# Mutating a minibinder against a ParB N-terminal domain protein

A phenylalanine near the target's N terminus is the landmark of this site, with several side chains of the starting 64-residue minibinder gathered around it. The target is a ParB N-terminal domain-containing protein from Roseateles.

Target sequence: MTETVHRIFAPPAEAAGDLEQANTDAVRSQVRYLVAVRPIEFFRQSEIIDPAHVQELANRISALGLWTSALPVEAGSGYVMDGNHRLAAARLLGLRRLPCIPLQYGDKRIDVRCWASGRGYSYSELMGFVESEELLPYKTTRHAFMPNLPETEISVGLLR

Starting binder: MSIYISPFTKDGKTYSKLSGENADLYFRVEGNRLVEVDPENFDATGPSMSKDDALRKALELLSQ

Binder Ile5, Ser16, Leu18, Leu34 and Lys51 surround that residue, target Phe9. The binder's first strand pairs with target Val35 and Val37, and its helix lies against target Ile154 and Leu158. However plausible they look, all structures and outcomes here are computed, not measured. Each variant is compared with its parent, the best design so far.

## Y4M/S6M

On the binder's first strand, Tyr4 rests on target Ala36 and Ser6 grazes target Leu34. Introduce Y4M/S6M and you get an improvement in predicted binding, so both mutations carry forward.

Met4 covers target Leu34 as well as Ala36, plausibly because a flexible nonpolar chain suits that patch. The pose also shifts, bringing binder Pro7 onto target Pro11 and binder Lys51 to the backbone of target Glu153.

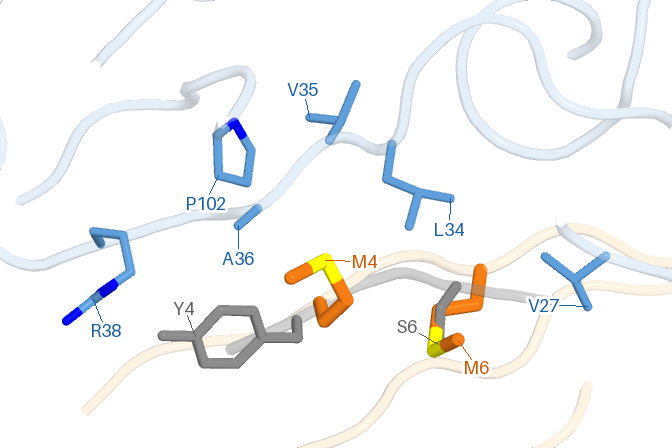
Y4M/S6M, with old side chains gray, new ones orange, and target residues including Leu34 and Ala36 blue. Here and below, any dashes link polar atoms that lie close in one sampled model; a bond that most other predictions lack is treated as absent in the text.

## I5L/P7L/R56K

Ile5 contacts target Ile8 and Phe9, Pro7 lies along target Phe9 to Pro11, and helix residue Arg56 meets target Leu158. The prediction is a large regression from the parent.

No reliable pose emerges. Reshaping the first strand may spoil its fit, but no mutation is isolated.

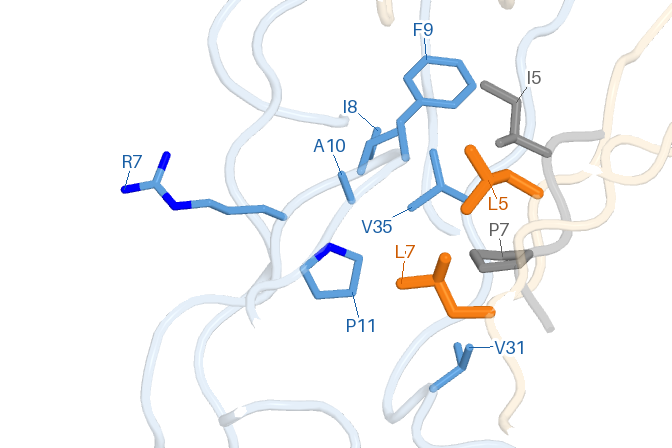
P7L and I5L beside target Ile8, Phe9 and Pro11.

## M4E/S16R/K51A

Met4 covers target Leu34 and Ala36, while Ser16 and Lys51 flank target Phe9. Edited this way, the binder is expected to bind far less strongly.

Glu4 gains a salt bridge to target Arg38 and Arg16 hydrogen-bonds to the target backbone, but binder Pro7 leaves target Ala10 and Pro11, and Ala51 loses target Glu153. The new polar contacts apparently cannot repay the lost packing.

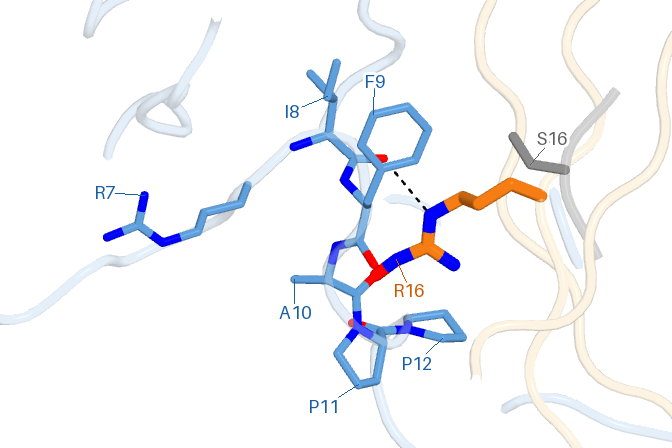
S16R beside target Phe9 and Ala10.

## L18M/K51Q

Second-strand Leu18 and helix residue Lys51 touch target Phe9, and the lysine also bonds to target Glu153's backbone. Following these mutations, the target is predicted to be bound worse than by the parent.

Both replacements still reach Phe9. Losing Glu153 may contribute, although binder Asp52 gains a bond to target Ser155's backbone.

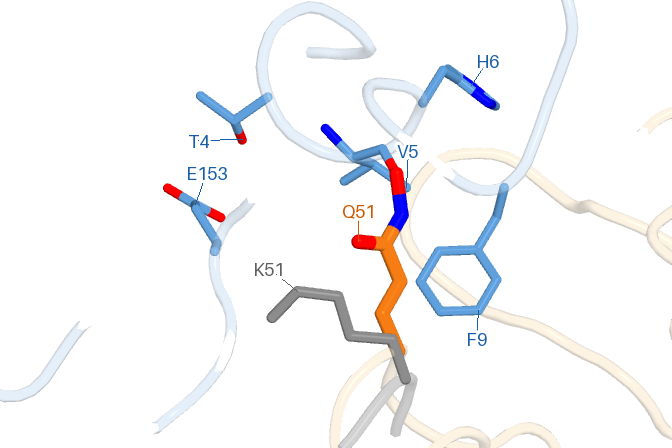
K51Q near target Phe9 and Glu153.

## P7T/F8Q/L34F

Pro7 lies along target Phe9 to Pro11, Phe8 has no lasting contact, and binder Leu34 meets target Phe9. The computed outlook is strongly negative.

The complex cannot be placed confidently. Proline's rigid ring may help shape the strand, though the other mutations could also be responsible.

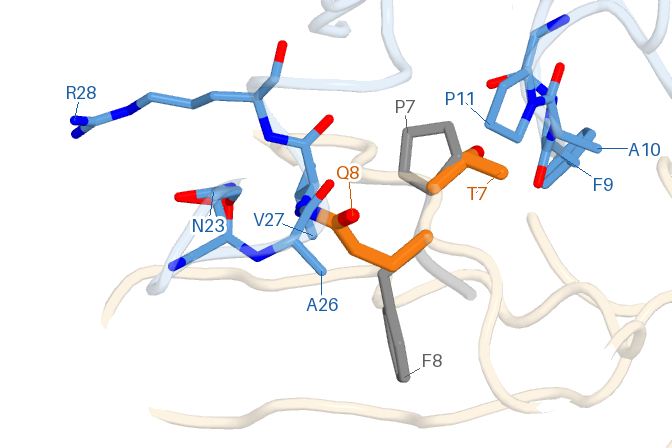
P7T/F8Q laid onto the parent's pose near target Phe9, Ala10 and Pro11.

## Y15G/L34I/K51Q

Tyr15 skims target Phe9, which binder Leu34 and Lys51 contact more fully. Make these changes and you get a decline in predicted binding.

Ile34 keeps Phe9 and Gln51 turns to target His6, but binder Ile5 loses Phe9 and binder Pro7 loses target Ala10 and Pro11. A flexible glycine may loosen the second strand.

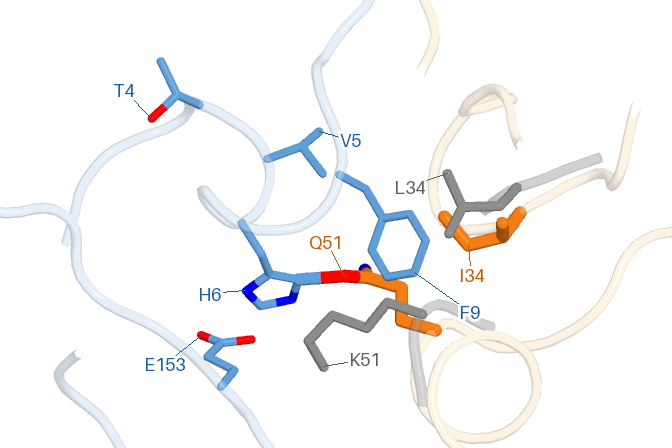
K51Q and L34I near target His6 and Phe9.

## T14A/Y15F/K51Q

Thr14 rests on target Ala10, Tyr15 skims target Phe9, and Lys51 spans target Phe9 and Glu153. This one is modelled as an improvement on the parent, and replaces it.

Ala14 settles on target Pro11, while Gln51 keeps Phe9 and hydrogen-bonds to target His6's backbone. A methyl group suits proline's nonpolar ring. Since K51Q also appears in two weaker variants, its companions probably matter.

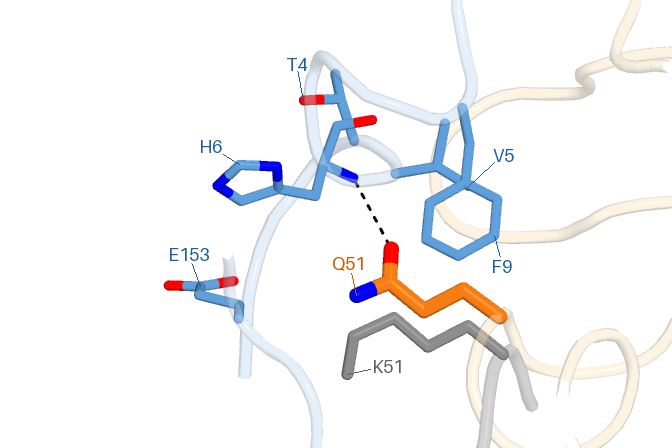
K51Q beside target Val5, His6 and Phe9.

## K13W/V29L/D52W

Lys13 has no regular partner, Val29 touches target Val5 and Ala10, and Asp52 hydrogen-bonds to target Ser155. With these mutations, the binder is predicted to bind much less strongly.

There is no dependable pose. All three side chains grow, so crowding is possible, and tryptophan cannot replace aspartate as a hydrogen-bond acceptor.

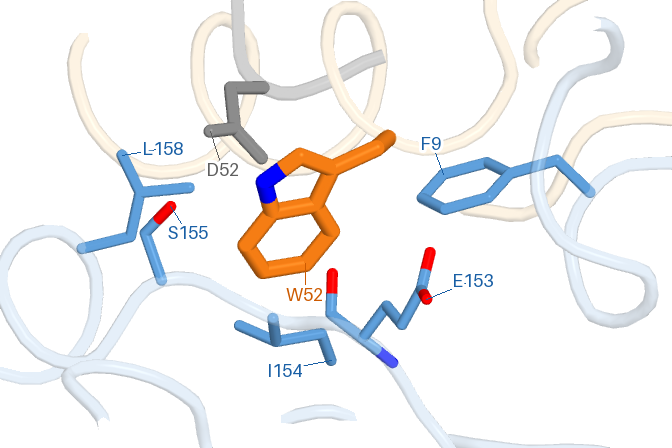
D52W laid onto the parent's pose near target Ser155 and Leu158.

## S2W/A14T

Ser2 lies against target Arg38, and Ala14 against target Pro11. After this pair, modelled binding is worse than the parent's.

Trp2 keeps Arg38, and Thr14 touches target Ala10 and Pro11. The contacts do not explain the decline.

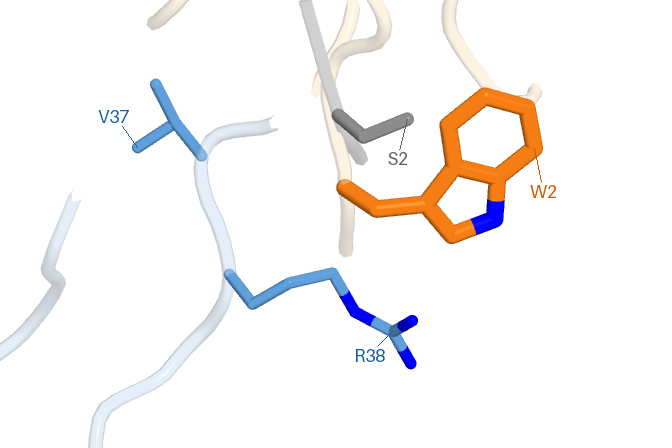
S2W beside target Val37 and Arg38.

## M6W/D11N/K17L

Met6 grazes target Thr24 and Leu34, loop residue Asp11 brushes target Asp18, and Lys17 has no consistent contact. The predicted outlook is negative.

Trp6 sits more fully on target Leu34, while Asn11 and Leu17 find no steady partners, leaving the cause unclear.

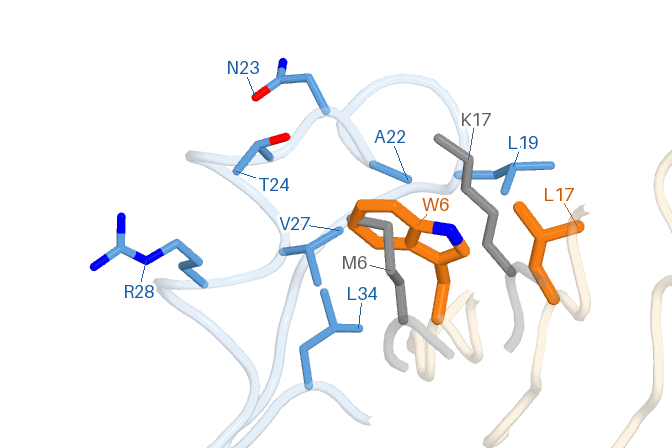
M6W and K17L with target Thr24, Val27 and Leu34.

## S2W/I3V/F15Y

Ser2 touches target Arg38, Ile3 pairs backbones with target Val37, and Phe15 skims target Phe9 and Pro11. Introduce all three and you get better predicted binding, making this the new parent.

Those contacts persist, and binder Leu59 now reaches Val37. Tryptophan can offer arginine a broad face, and the smaller valine may let the helix approach. S2W also appears in a weaker variant, so it cannot simply take the credit.

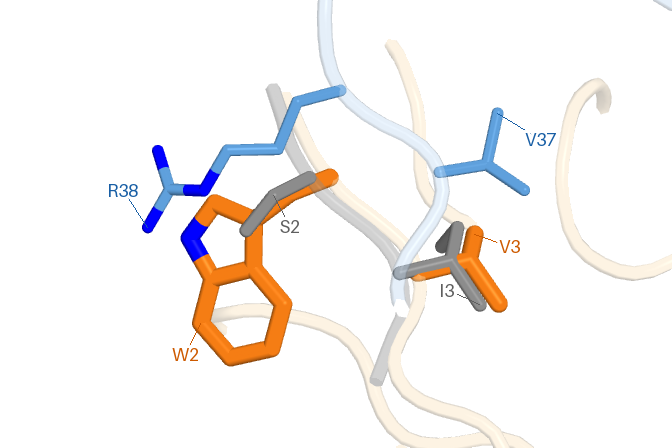
I3V and S2W beside target Val37 and Arg38.

## M4V/Q51F/R56N

Met4 covers target Leu34 and Ala36, Gln51 bonds to target His6's backbone, and Arg56 meets target Leu158. The computed result is a steep regression from the parent.

Val4 hardly reaches the target strand, and Phe51 cannot make the hydrogen bond; either could be costly. Binder Gly31 and Asn32 also lose the parent's bonds to target Val5 and Thr2.

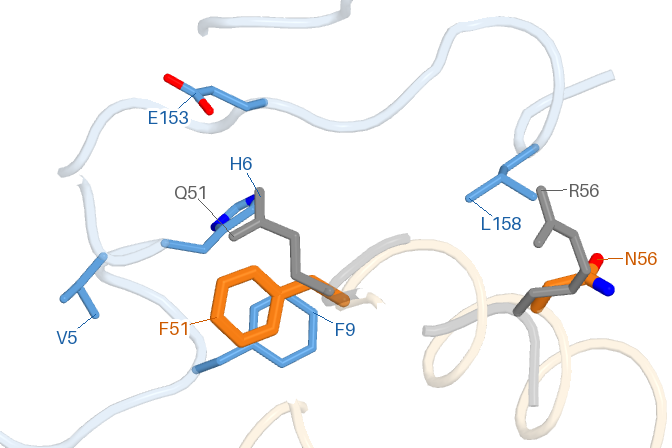
Q51F/R56N with target His6, Phe9 and Leu158.

## P7Y/T9W

Pro7 sits on target Ala10 and Pro11, while Thr9 brushes target Pro11 and Ala15. So edited, the binder is expected to bind far more weakly.

No trustworthy pose results. Two large aromatics may not fit beside this target loop.

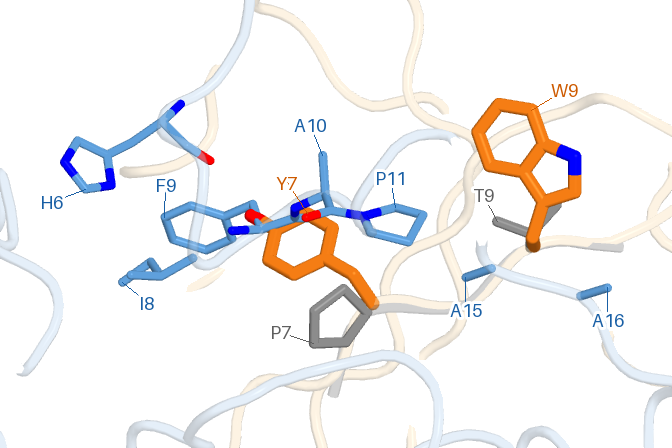
P7Y/T9W laid onto the parent's pose near target Ala10, Pro11 and Ala15.

## T9S/F42Y/D52Y

Thr9 brushes target Pro11 and Ala15, loop residue Phe42 has no stable contact, and Asp52 bonds to target Ser155. Following these changes, predicted binding falls below the parent's.

Tyr52 touches Ser155 without the hydrogen bond, and binder Gly31 and Asn32 lose bonds to the target's N terminus. Both losses plausibly contribute.

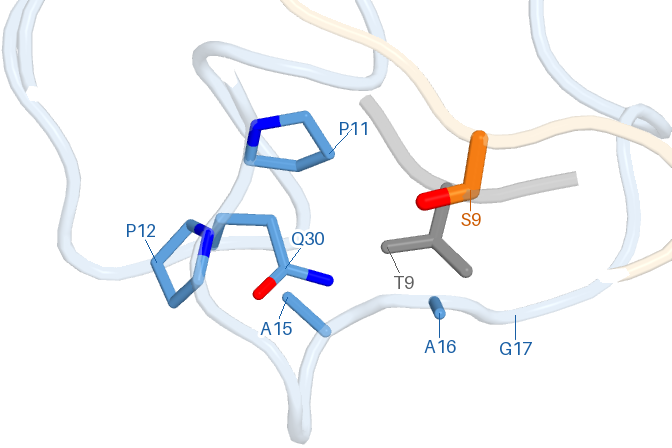
T9S near target Pro11 and Ala15.

## V3T/K10R/F42V

Val3 pairs with target Val37, while Lys10 and Phe42 lack steady target partners. The modelled outlook is strongly negative.

Thr3 keeps the pairing, but the pose shifts and contacts with target Thr2 and Val5 disappear. A more polar strand residue or a smaller residue 42 might disturb the binder's own packing.

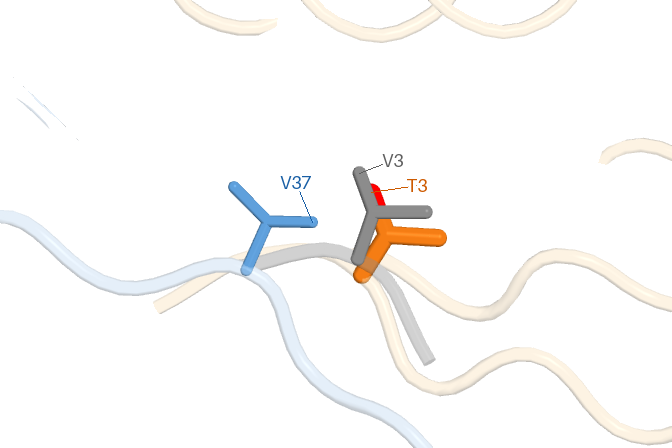
V3T beside target Val37.

## M6V/A14F/S16M

Met6 grazes target Val27 and Leu34, Ala14 rests on target Pro11, and Ser16 hydrogen-bonds to target Phe9's backbone. Put these in and computed binding declines.

In a shifted pose, Phe14 and Met16 lose those contacts, and binder Pro7 leaves target Ala10 and Pro11. Added bulk on the second strand probably displaces the loop.

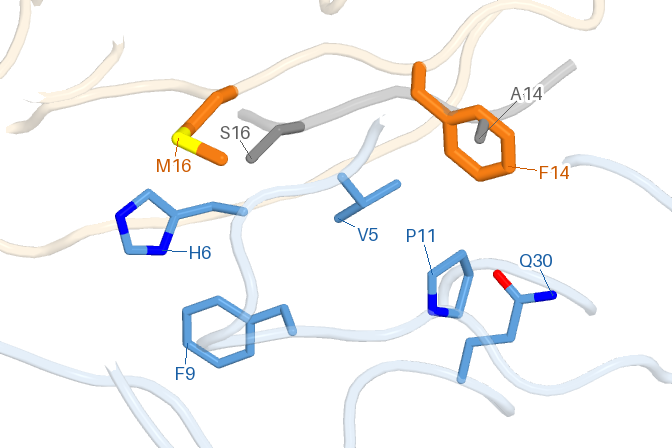
A14F/S16M with target Phe9, Pro11 and Gln30.

## L18E/Q51K/L59A

Leu18 skims target Phe9, Gln51 engages target Val5, His6 and Phe9, and Leu59 meets target Val37 and Arg97. The prediction is a major step back from the parent.

The pose is unresolved. Earlier parents tolerate Lys51, so suspicion leans toward the charge near Phe9 or the shortened residue 59.

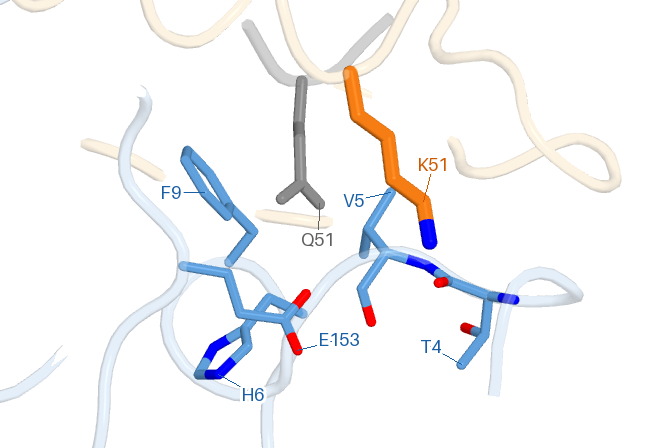
Q51K laid onto the parent's pose near target His6 and Phe9.

## S16T/V29T/R56K

Ser16, Val29 and Arg56 contact target Phe9, Val5 and Leu158, respectively. Following these mutations, the target is predicted to be bound about as well as by the parent, which is retained.

Each keeps its partner, although Thr16 lacks serine's hydrogen bond. Similar sizes seem sufficient to preserve the packing.

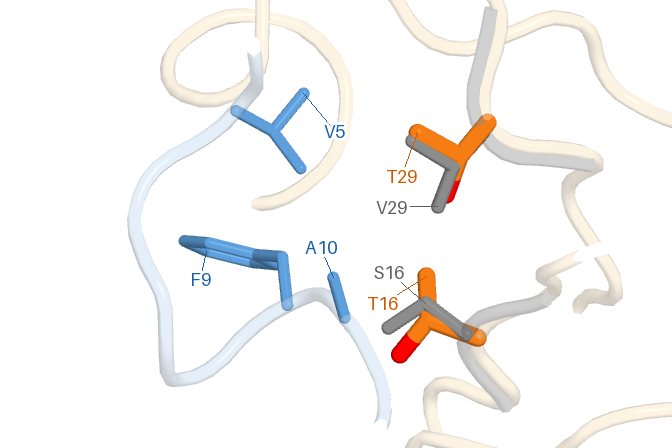
V29T and S16T near target Val5 and Phe9.

## The resulting design: S2W/I3V/Y4M/S6M/T14A/K51Q

The best design is the S2W/I3V/F15Y variant, which restores the original Tyr15. Its interface is confidently modelled, and its predicted binding is far better than the starting binder's.

Final binder: MWVMIMPFTKDGKAYSKLSGENADLYFRVEGNRLVEVDPENFDATGPSMSQDDALRKALELLSQ

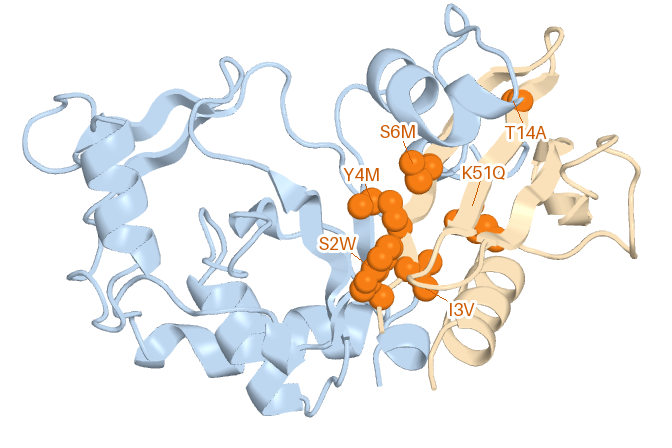
The final complex, with the target pale blue, the binder pale orange and side chains differing from the start as orange spheres.

## What this target wants

The predictions favor a first strand whose Val3 and Ile5 pair with target Val37 and Val35, with a long nonpolar Met4 over target Leu34 and Ala36. Along target Phe9 to Pro11, they favor binder Pro7 and small side chains at 14 and 16. Binder Val29, Gly31, Asn32 and Leu34 hold the target's N terminus through packing and backbone bonds.

On the helix, the favored pattern is hydrogen-bonding Gln51 and Asp52 facing target His6 and Ser155, then nonpolar Leu55 and Leu59 against target Ile154, Leu158 and Val37. Because the mutations come in groups, the warnings are inferences: avoid replacing binder Pro7, crowding the target loop, putting aromatics at binder 51 or 52, or trading nonpolar packing for charge.